The target was a putative gamma-glutamylcyclotransferase from Moorella.

Target sequence: MLKQEKIPIFVYGTLMSIHSNRMRSLGGDGPYLGVLHGYAIYQVAYDFPGIVPEPGGKVMGEVFYIPQQAFASLDRYEGVPDLYRREEAEVEMARGGTVRAQVYVWNGGPEGRKIPFSEQPWRPKV

Starting nanobody, numbered sequentially along the chain: EVQLVESGGGVVQPGGSLRLSCAASGFTLGRDLLYWYRQAAGIERELIASIINEFRTDYVKSVKGRFTISRDNSENTMYLQMNSLRAEDTGLYYCAKIKIVRIPGTSRIRLTGTYWGQGTLVTVSS

Modelled complex:
Amino acid sequence: MLKQEKIPIFVYGTLMSIHSNRMRSLGGDGPYLGVLHGYAIYQVAYDFPGIVPEPGGKVMGEVFYIPQQAFASLDRYEGVPDLYRREEAEVEMARGGTVRAQVYVWNGGPEGRKIPFSEQPWRPKV
Amino acid sequence: EVQLVESGGGVVQPGGSLRLSCAASGFTLGRDLLYWYRQAAGIERELIASIINEFRTDYVKSVKGRFTISRDNSENTMYLQMNSLRAEDTGLYYCAKIKIVRIPGTSRIRLTGTYWGQGTLVTVSS
Repeated sequence: MLKQEKIPIFVYGTLMSIHSNRMRSLGGDGPYLGVLHGYAIYQVAYDFPGIVPEPGGKVMGEVFYIPQQAFASLDRYEGVPDLYRREEAEVEMARGGTVRAQVYVWNGGPEGRKIPFSEQPWRPKV
Repeated sequence: EVQLVESGGGVVQPGGSLRLSCAASGFTLGRDLLYWYRQAAGIERELIASIINEFRTDYVKSVKGRFTISRDNSENTMYLQMNSLRAEDTGLYYCAKIKIVRIPGTSRIRLTGTYWGQGTLVTVSS
């Protein structure tokens, strides 16, 4: 019996479970709370955030396990490769341990307001 | 010279419909971040709808389900279809864009400042 492999993805913005049903609609298992280290989150546009590498940074978010086939539609949603790039990073799981998960990283600089960890998870202004 | 020009405003009865257009000249809409804002008398300009690509549109609660943002890159034009109009929708409607610039010699981008149209007036009254 061939099992459908599900791939972990870390989401921190508009795809989080409190803002969207998209991850579950793609057959995702989750959410599982986690913290991504080594990145900082910025309000890069009026209506969405982005993360960039930053030593000592922390990003609060959620891990989902989604079918590999779902990444094509998520890449289109995130405007890959122009707006974001997708890469692997280690996520510290609230329930313990770490997971190497896919993450969407902003292709611009650290622009807009930096969101301190005490104000995370990210919320839309509207 | 780069311009955004709104059209399609007018006077309609409550429950009526209007379709606003935002034509771009001097540049291609392409992959820019595109927005509709409105401004009622005595109120700050508010974001009402955004479109990043064909898969990602967002709306504020007061217009969700009634308004639809879209774009036609072949006509270099963005649209706002407004249905079930209410008196509270009366105001000056602006299109706006945030230009995406690719940094030479890299895959990175930079968001530049917001470009605004002149506005088109929508009046909803019996």

All structures and binding outcomes here were predicted from modeled complexes, not measured.

The first candidate combined R56→W and S107→T. In the binder's CDR2, R56 had formed a salt bridge with target E78, hydrogen-bonded to T14 and lain against F48 and Y77, while S107 in CDR3 had only grazed target N107. The variant's predicted affinity was far lower than that of the starting sequence. It could not be placed reliably on the target. Losing arginine's charge and polar contacts was the likelier cause, though the swaps were not separated.

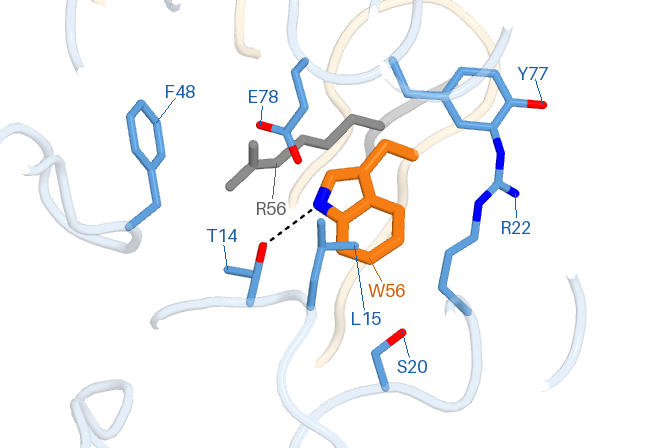
R56→W, with the old side chain in gray, the new one in orange and target residues including T14, F48, Y77 and E78 in blue. Each close-up shows one of several predicted models, with close polar atoms joined by dashes; the description keeps to bonds found in a majority of the models.

The next candidate carried F55→E, R56→K and L111→Q. Besides the contacts of R56, these involved binder F55, which had rested on target R76, and binder L111, which had rested on target W106. This form was predicted to grip the target far less tightly. No dependable complex emerged. Two hydrophobic contacts had turned polar, and lysine, though positive, probably could not reproduce arginine's spread of hydrogen bonds.

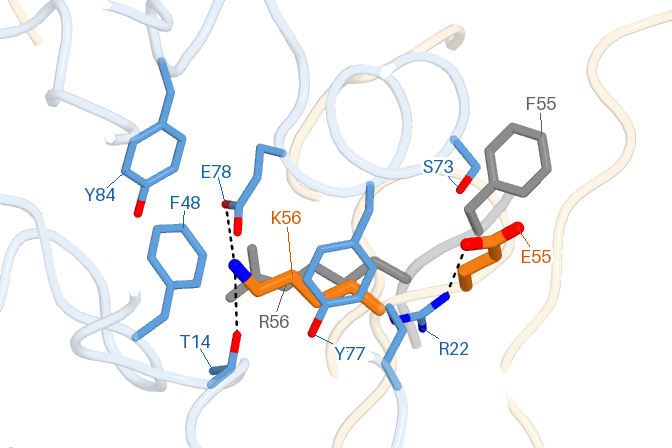
R56→K and F55→E near target T14, F48, Y77 and E78.

I52→A, R108→G and I109→F came together. Binder I52 had touched target F48, and R108 had touched target N107 while sitting near the like-charged R85. Binder I109 had nestled among target D82, L83, W106 and N107, sharing a backbone hydrogen bond with the last. Under these swaps, the modeled interface became far weaker. The binding geometry was uncertain, so lost packing, a looser loop and added bulk all remained possible causes.

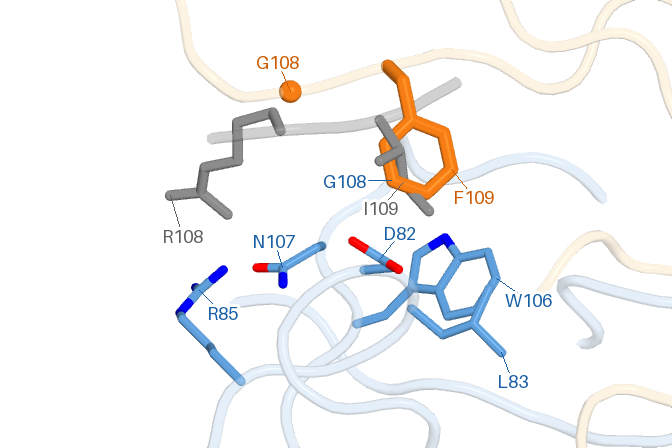
I109→F and R108→G near target D82, L83, R85, W106 and N107.

N53→T and F55→Y changed two CDR2 residues facing target R76: N53 had hydrogen-bonded to its backbone, and F55 had leaned against it. With both in place, the binder outperformed the starting sequence in the predictions and became the parent sequence for further swaps. T53 bonded to the backbones of target R76 and Y77 and touched Y77 and G79, while Y55 kept the R76 contact. Binder S107 also gained a backbone hydrogen bond to target N107. Threonine's compact, hydroxyl-bearing side chain seemed to suit this helix end, although neither swap was tested alone.

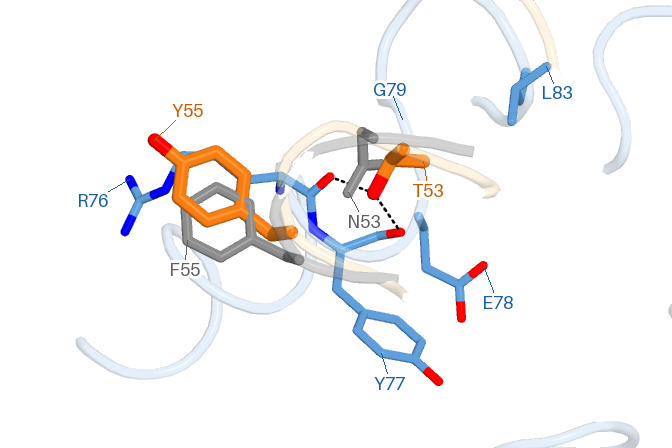
N53→T and F55→Y near target R76, Y77 and G79.

Y35→Q, T53→Y and R102→T followed. Binder Y35 had hydrogen-bonded to target D47, T53 had held the backbone of target R76 and Y77, and R102 had paired with the charge of target D82. Predicted affinity was lower than the parent sequence's. The binder shifted, with Y53 reaching target G79, D82 and L83, Q35 only brushing target Y46 and D47, and T102 finding no lasting partner. A new hydrogen bond from Y53 to D82 apparently did not repay the polar contacts lost.

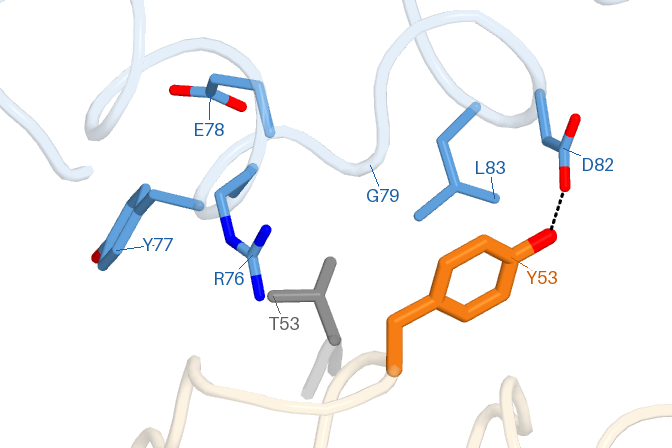
T53→Y near target R76, Y77, G79, D82 and L83.

Another candidate joined T53→W, R56→W and I109→L. Binder T53 had bonded to the target's helix end, R56 had contacted target T14, F48 and Y77, and I109 had sat among target D82, L83, W106 and N107. This form's computed grip on the target was far looser. Its position could not be resolved. Two tryptophans may have crowded CDR2 while removing its polar contacts, and leucine's share was unknown.

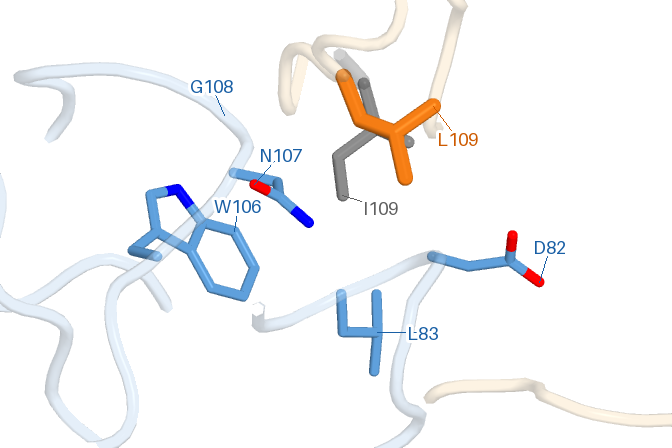
I109→L near target D82, L83, W106 and N107.

I109→F was then tried alone, replacing the isoleucine that had touched target D82, L83, W106 and N107. Under this single swap, the interface was predicted to become far weaker. There was no trustworthy arrangement to inspect, but the result suggested that the site was shaped for a branched aliphatic side chain and had no room for a ring.

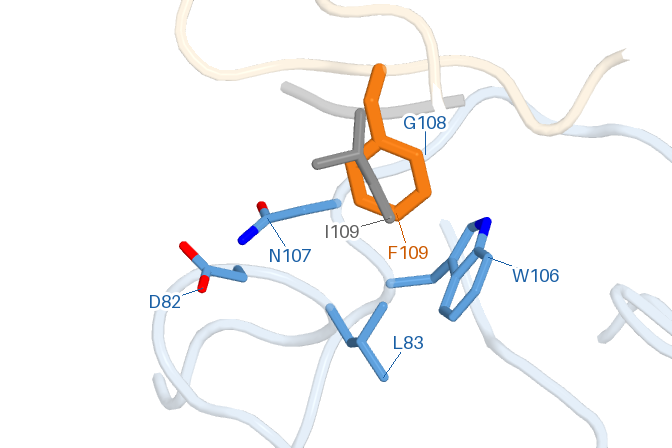
I109→F near target D82, L83, W106 and N107.

Y35→H, S50→D and I52→Y altered one patch, where binder Y35 and S50 had hydrogen-bonded to target D47 and binder I52 had met target F48. With these in place, the modeled binder fell far short of the parent sequence. It found no convincing fit. An aspartate beside D47 would be expected to repel it, though the shorter histidine or bulkier tyrosine could also have mattered.

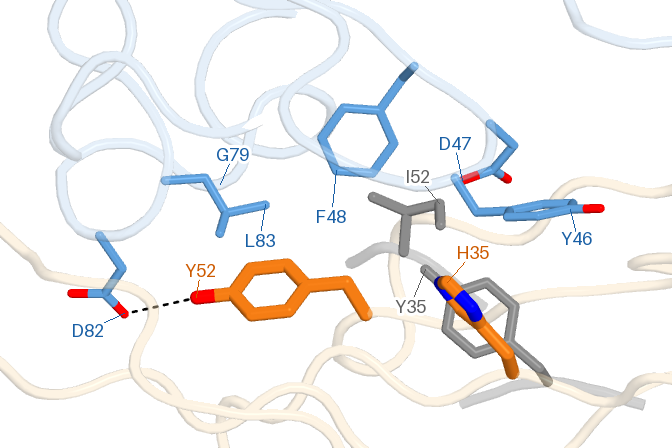
I52→Y and Y35→H near target Y46, D47, F48 and L83.

L33→Y replaced a CDR1 leucine that had lain against target F48. The variant's affinity, as predicted, was far below that of the parent sequence. No reliable contacts could be assigned. Tyrosine was probably too large or too polar for the hydrophobic space beside F48.

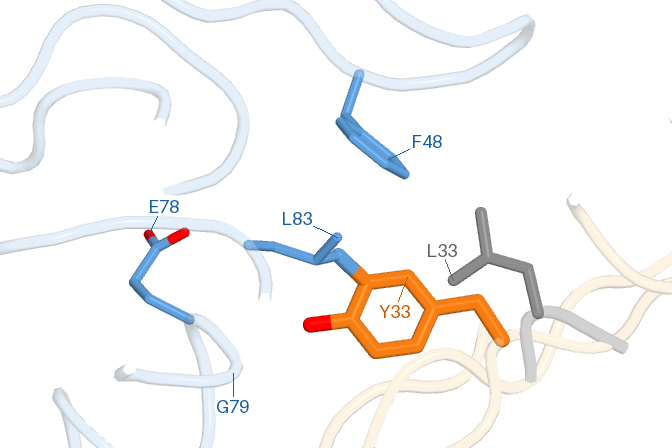
L33→Y near target F48, E78, G79 and L83.

D58→N was paired with I100→V. Binder D58 had sat close to the likewise negative target D47, and binder I100 had touched target L83. This form was predicted to grip about as tightly as the parent sequence and was not carried forward. N58 hydrogen-bonded to D47 and V100 still reached L83, while binder T53 lost touch with target G79. The contacts did not explain why easing the repulsion brought no clear gain.

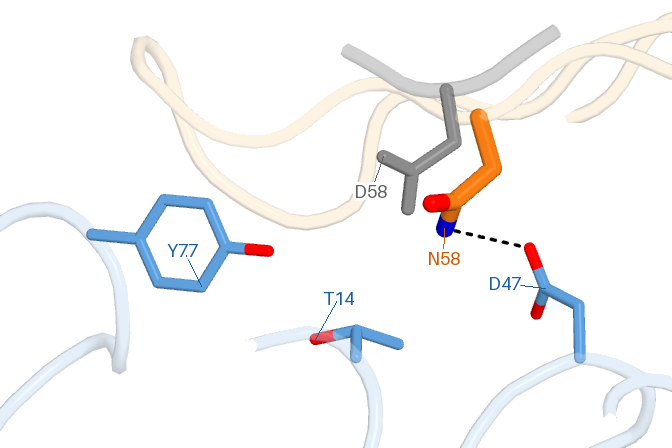
D58→N near target T14, D47 and Y77.

T112→G changed a CDR3 residue that had made no consistent contact with the target. Under this swap, the computed interface became stronger, and the candidate became the parent sequence. G112 had no steady partner either, but neighboring L111 now reached target A45, while binder I109 lost target L83. The benefit was probably indirect, with glycine allowing a backbone shape that seated the loop better.

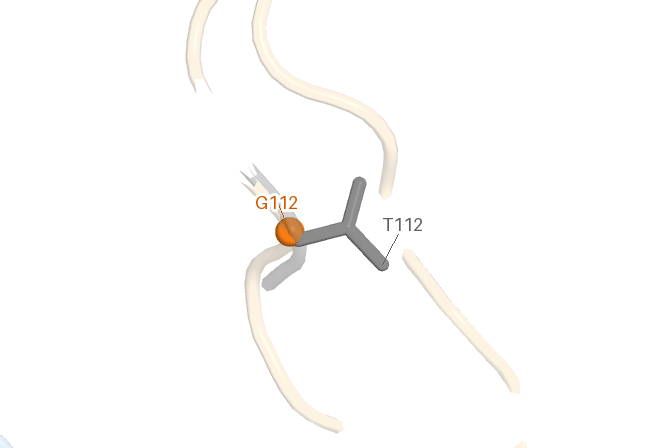
T112→G, with no target residue near enough to draw.

S50→N and L111→M came next. Binder S50 had hydrogen-bonded to target D47, and binder L111 had rested on target A45 and W106. With both in place, the binder was predicted to underperform the parent sequence by a wide margin. N50 still bonded to D47, although binder Y35 no longer pressed against that residue. M111 kept W106 and traded A45 for target E111. Both sites may have preferred the shorter side chains, but these modest changes did not account for so large a drop.

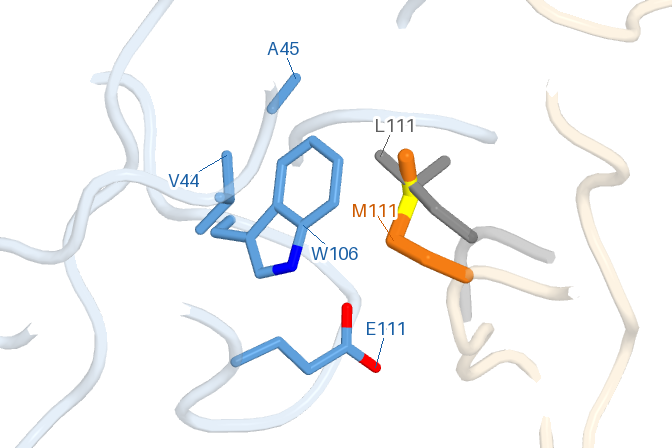
L111→M near target V44, A45, W106 and E111.

D58→H, I109→S and L111→M were combined. Binder D58 had been near target D47, I109 against target D82, W106 and N107, and L111 against target A45 and W106. Modeled affinity was far lower than the parent sequence's. H58 bonded to D47 and touched target F48, S109 made hydrogen bonds to the target backbone but lost the packing, and M111 kept only W106. Extra hydrogen bonds seemingly could not replace hydrophobic bulk in CDR3, though no single swap could be blamed.

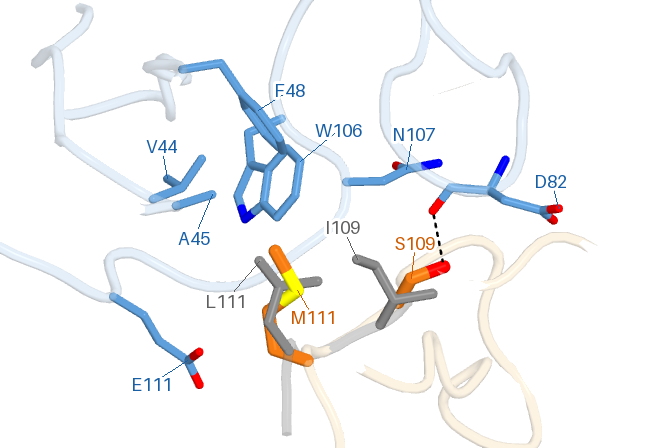
I109→S and L111→M near target A45, D82, W106 and N107.

S107→G removed the side chain of a binder residue that had made a backbone hydrogen bond to target N107. This form was expected to hold the target about as tightly, and the parent sequence stayed unchanged. G107 kept the bond, suggesting that the serine side chain had contributed little.

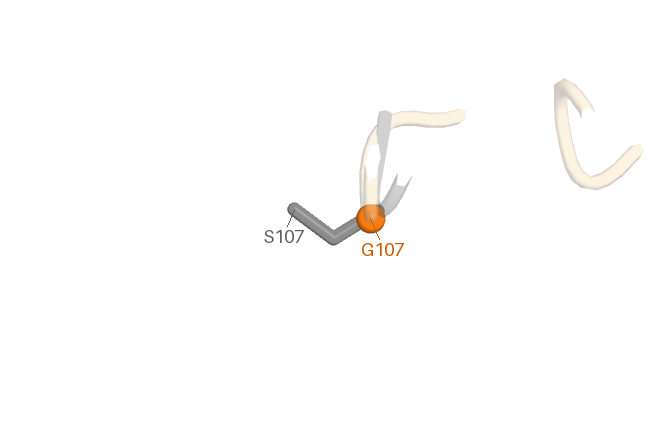
S107→G, with no target residue within drawing range.

I100→L and I109→L exchanged two CDR3 isoleucines for their isomer. I100 had touched target L83, and I109 had touched target D82, W106 and N107. Under the pair, the predicted interface became far weaker. The binder could not be positioned with any certainty. Since valine had been tolerated at 100, branching next to the backbone, which favors an extended chain, may have mattered at one or both positions.

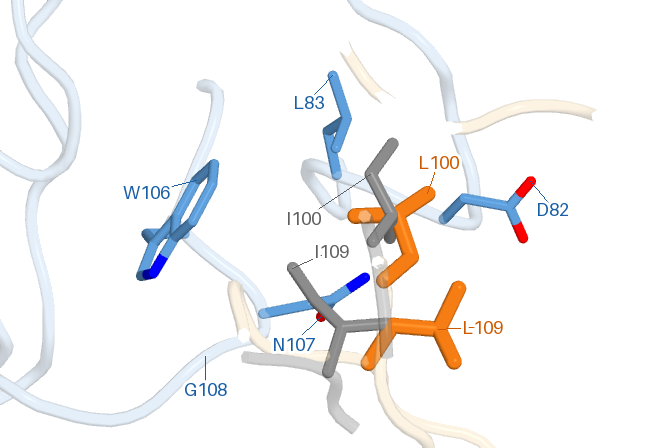
I109→L and I100→L near target D82, L83, W106 and N107.

D58→N, K99→P and I100→V formed another candidate. Binder D58 had faced target D47, K99 had lacked a stable target contact, and I100 had met target L83. With these in place, the binder outperformed the parent sequence in the predictions and replaced it. N58 hydrogen-bonded to D47, V100 retained L83, and P99 made no lasting contact. Binder L33, R56 and I109 gained contacts with target L83, F48 and G108, respectively, though a few others were lost. The other two swaps had been neutral together, so proline may have helped by stiffening CDR3, but that earlier comparison had lacked G112.

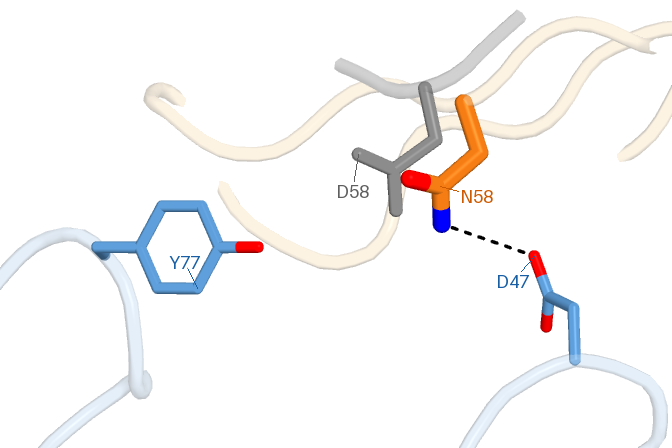
D58→N near target D47 and Y77.

I98→R and G113→N both lay in CDR3, where I98 had leaned on target Y46 and G113 had had no regular partner. Predicted affinity was about the same as that of the parent sequence, which was kept. R98 only skimmed target V44 and A45, N113 found no steady contact, and binder Y35 lost its hydrogen bond to target D47. The contacts left it unclear why these losses cost so little.

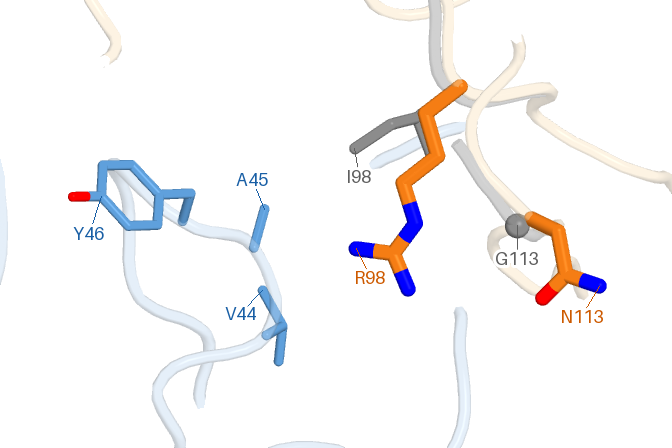
I98→R and G113→N near target V44, A45 and Y46.

L33→A and R56→S shortened two side chains. Binder L33 had touched target F48 and L83, while binder R56 had bonded to target T14 and Y77, lain against F48 and paired with E78. This form was predicted to grip far less tightly than the parent sequence. No credible complex was obtained. The small replacements probably left F48 uncovered and E78 without its partner.

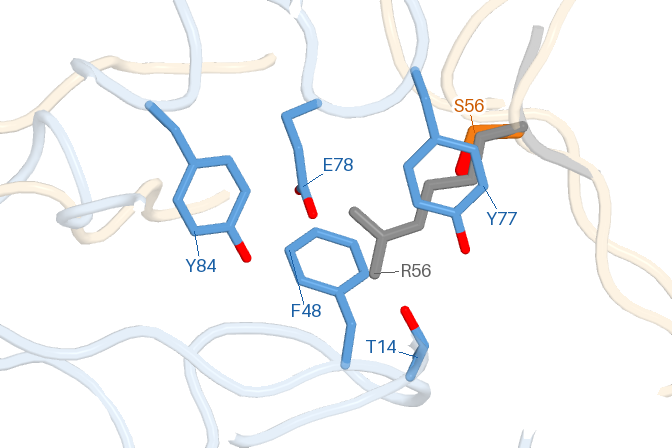
R56→S, laid onto the parent sequence's pose, near target T14, F48, Y77 and E78.

The best design overall carried N53→T, F55→Y, D58→N, K99→P, I100→V and T112→G. It was predicted to bind far better than the starting nanobody, with moderate confidence in the modeled interface.

Final sequence: EVQLVESGGGVVQPGGSLRLSCAASGFTLGRDLLYWYRQAAGIERELIASIITEYRTNYVKSVKGRFTISRDNSENTMYLQMNSLRAEDTGLYYCAKIPVVRIPGTSRIRLGGTYWGQGTLVTVSS

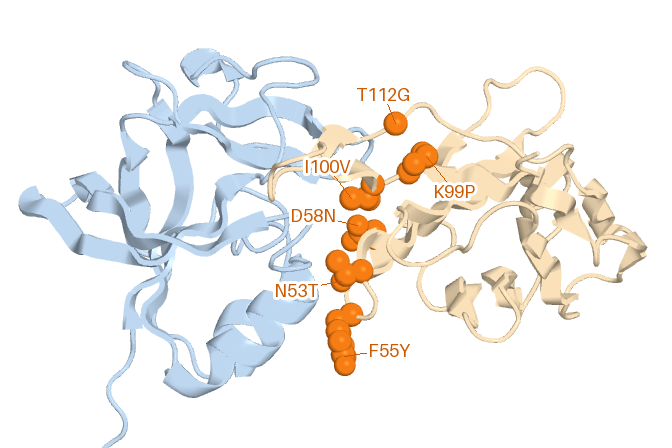
The whole final complex, with the target in pale blue, the binder in pale orange and side chains that differ from the start as orange spheres.

The predictions favored a binder that covered target F48, L83 and W106 with closely fitting aliphatic side chains: leucine at 33 and 111, isoleucine at 52 and 109, and valine or isoleucine at 100. Around these, they favored arginine at 56 for target T14, Y77 and E78, and threonine at 53 with tyrosine at 55 for the helix end at target R76. Target D47 was best met by neutral hydrogen-bond donors (binder Y35, S50 and N58), while binder R31 and R102 supplied positive charge for target D82. CDR3 shape also appeared to count, through glycine at 112 and possibly proline at 99.

The clearest things to avoid were tyrosine at binder position 33 and phenylalanine at 109, each strongly disfavored alone. Every candidate that replaced R56 or L111, or changed S50, was also predicted to be far worse, though always alongside other swaps. Added hydrogen bonds did not by themselves signal better predicted binding, particularly where hydrophobic packing was given up.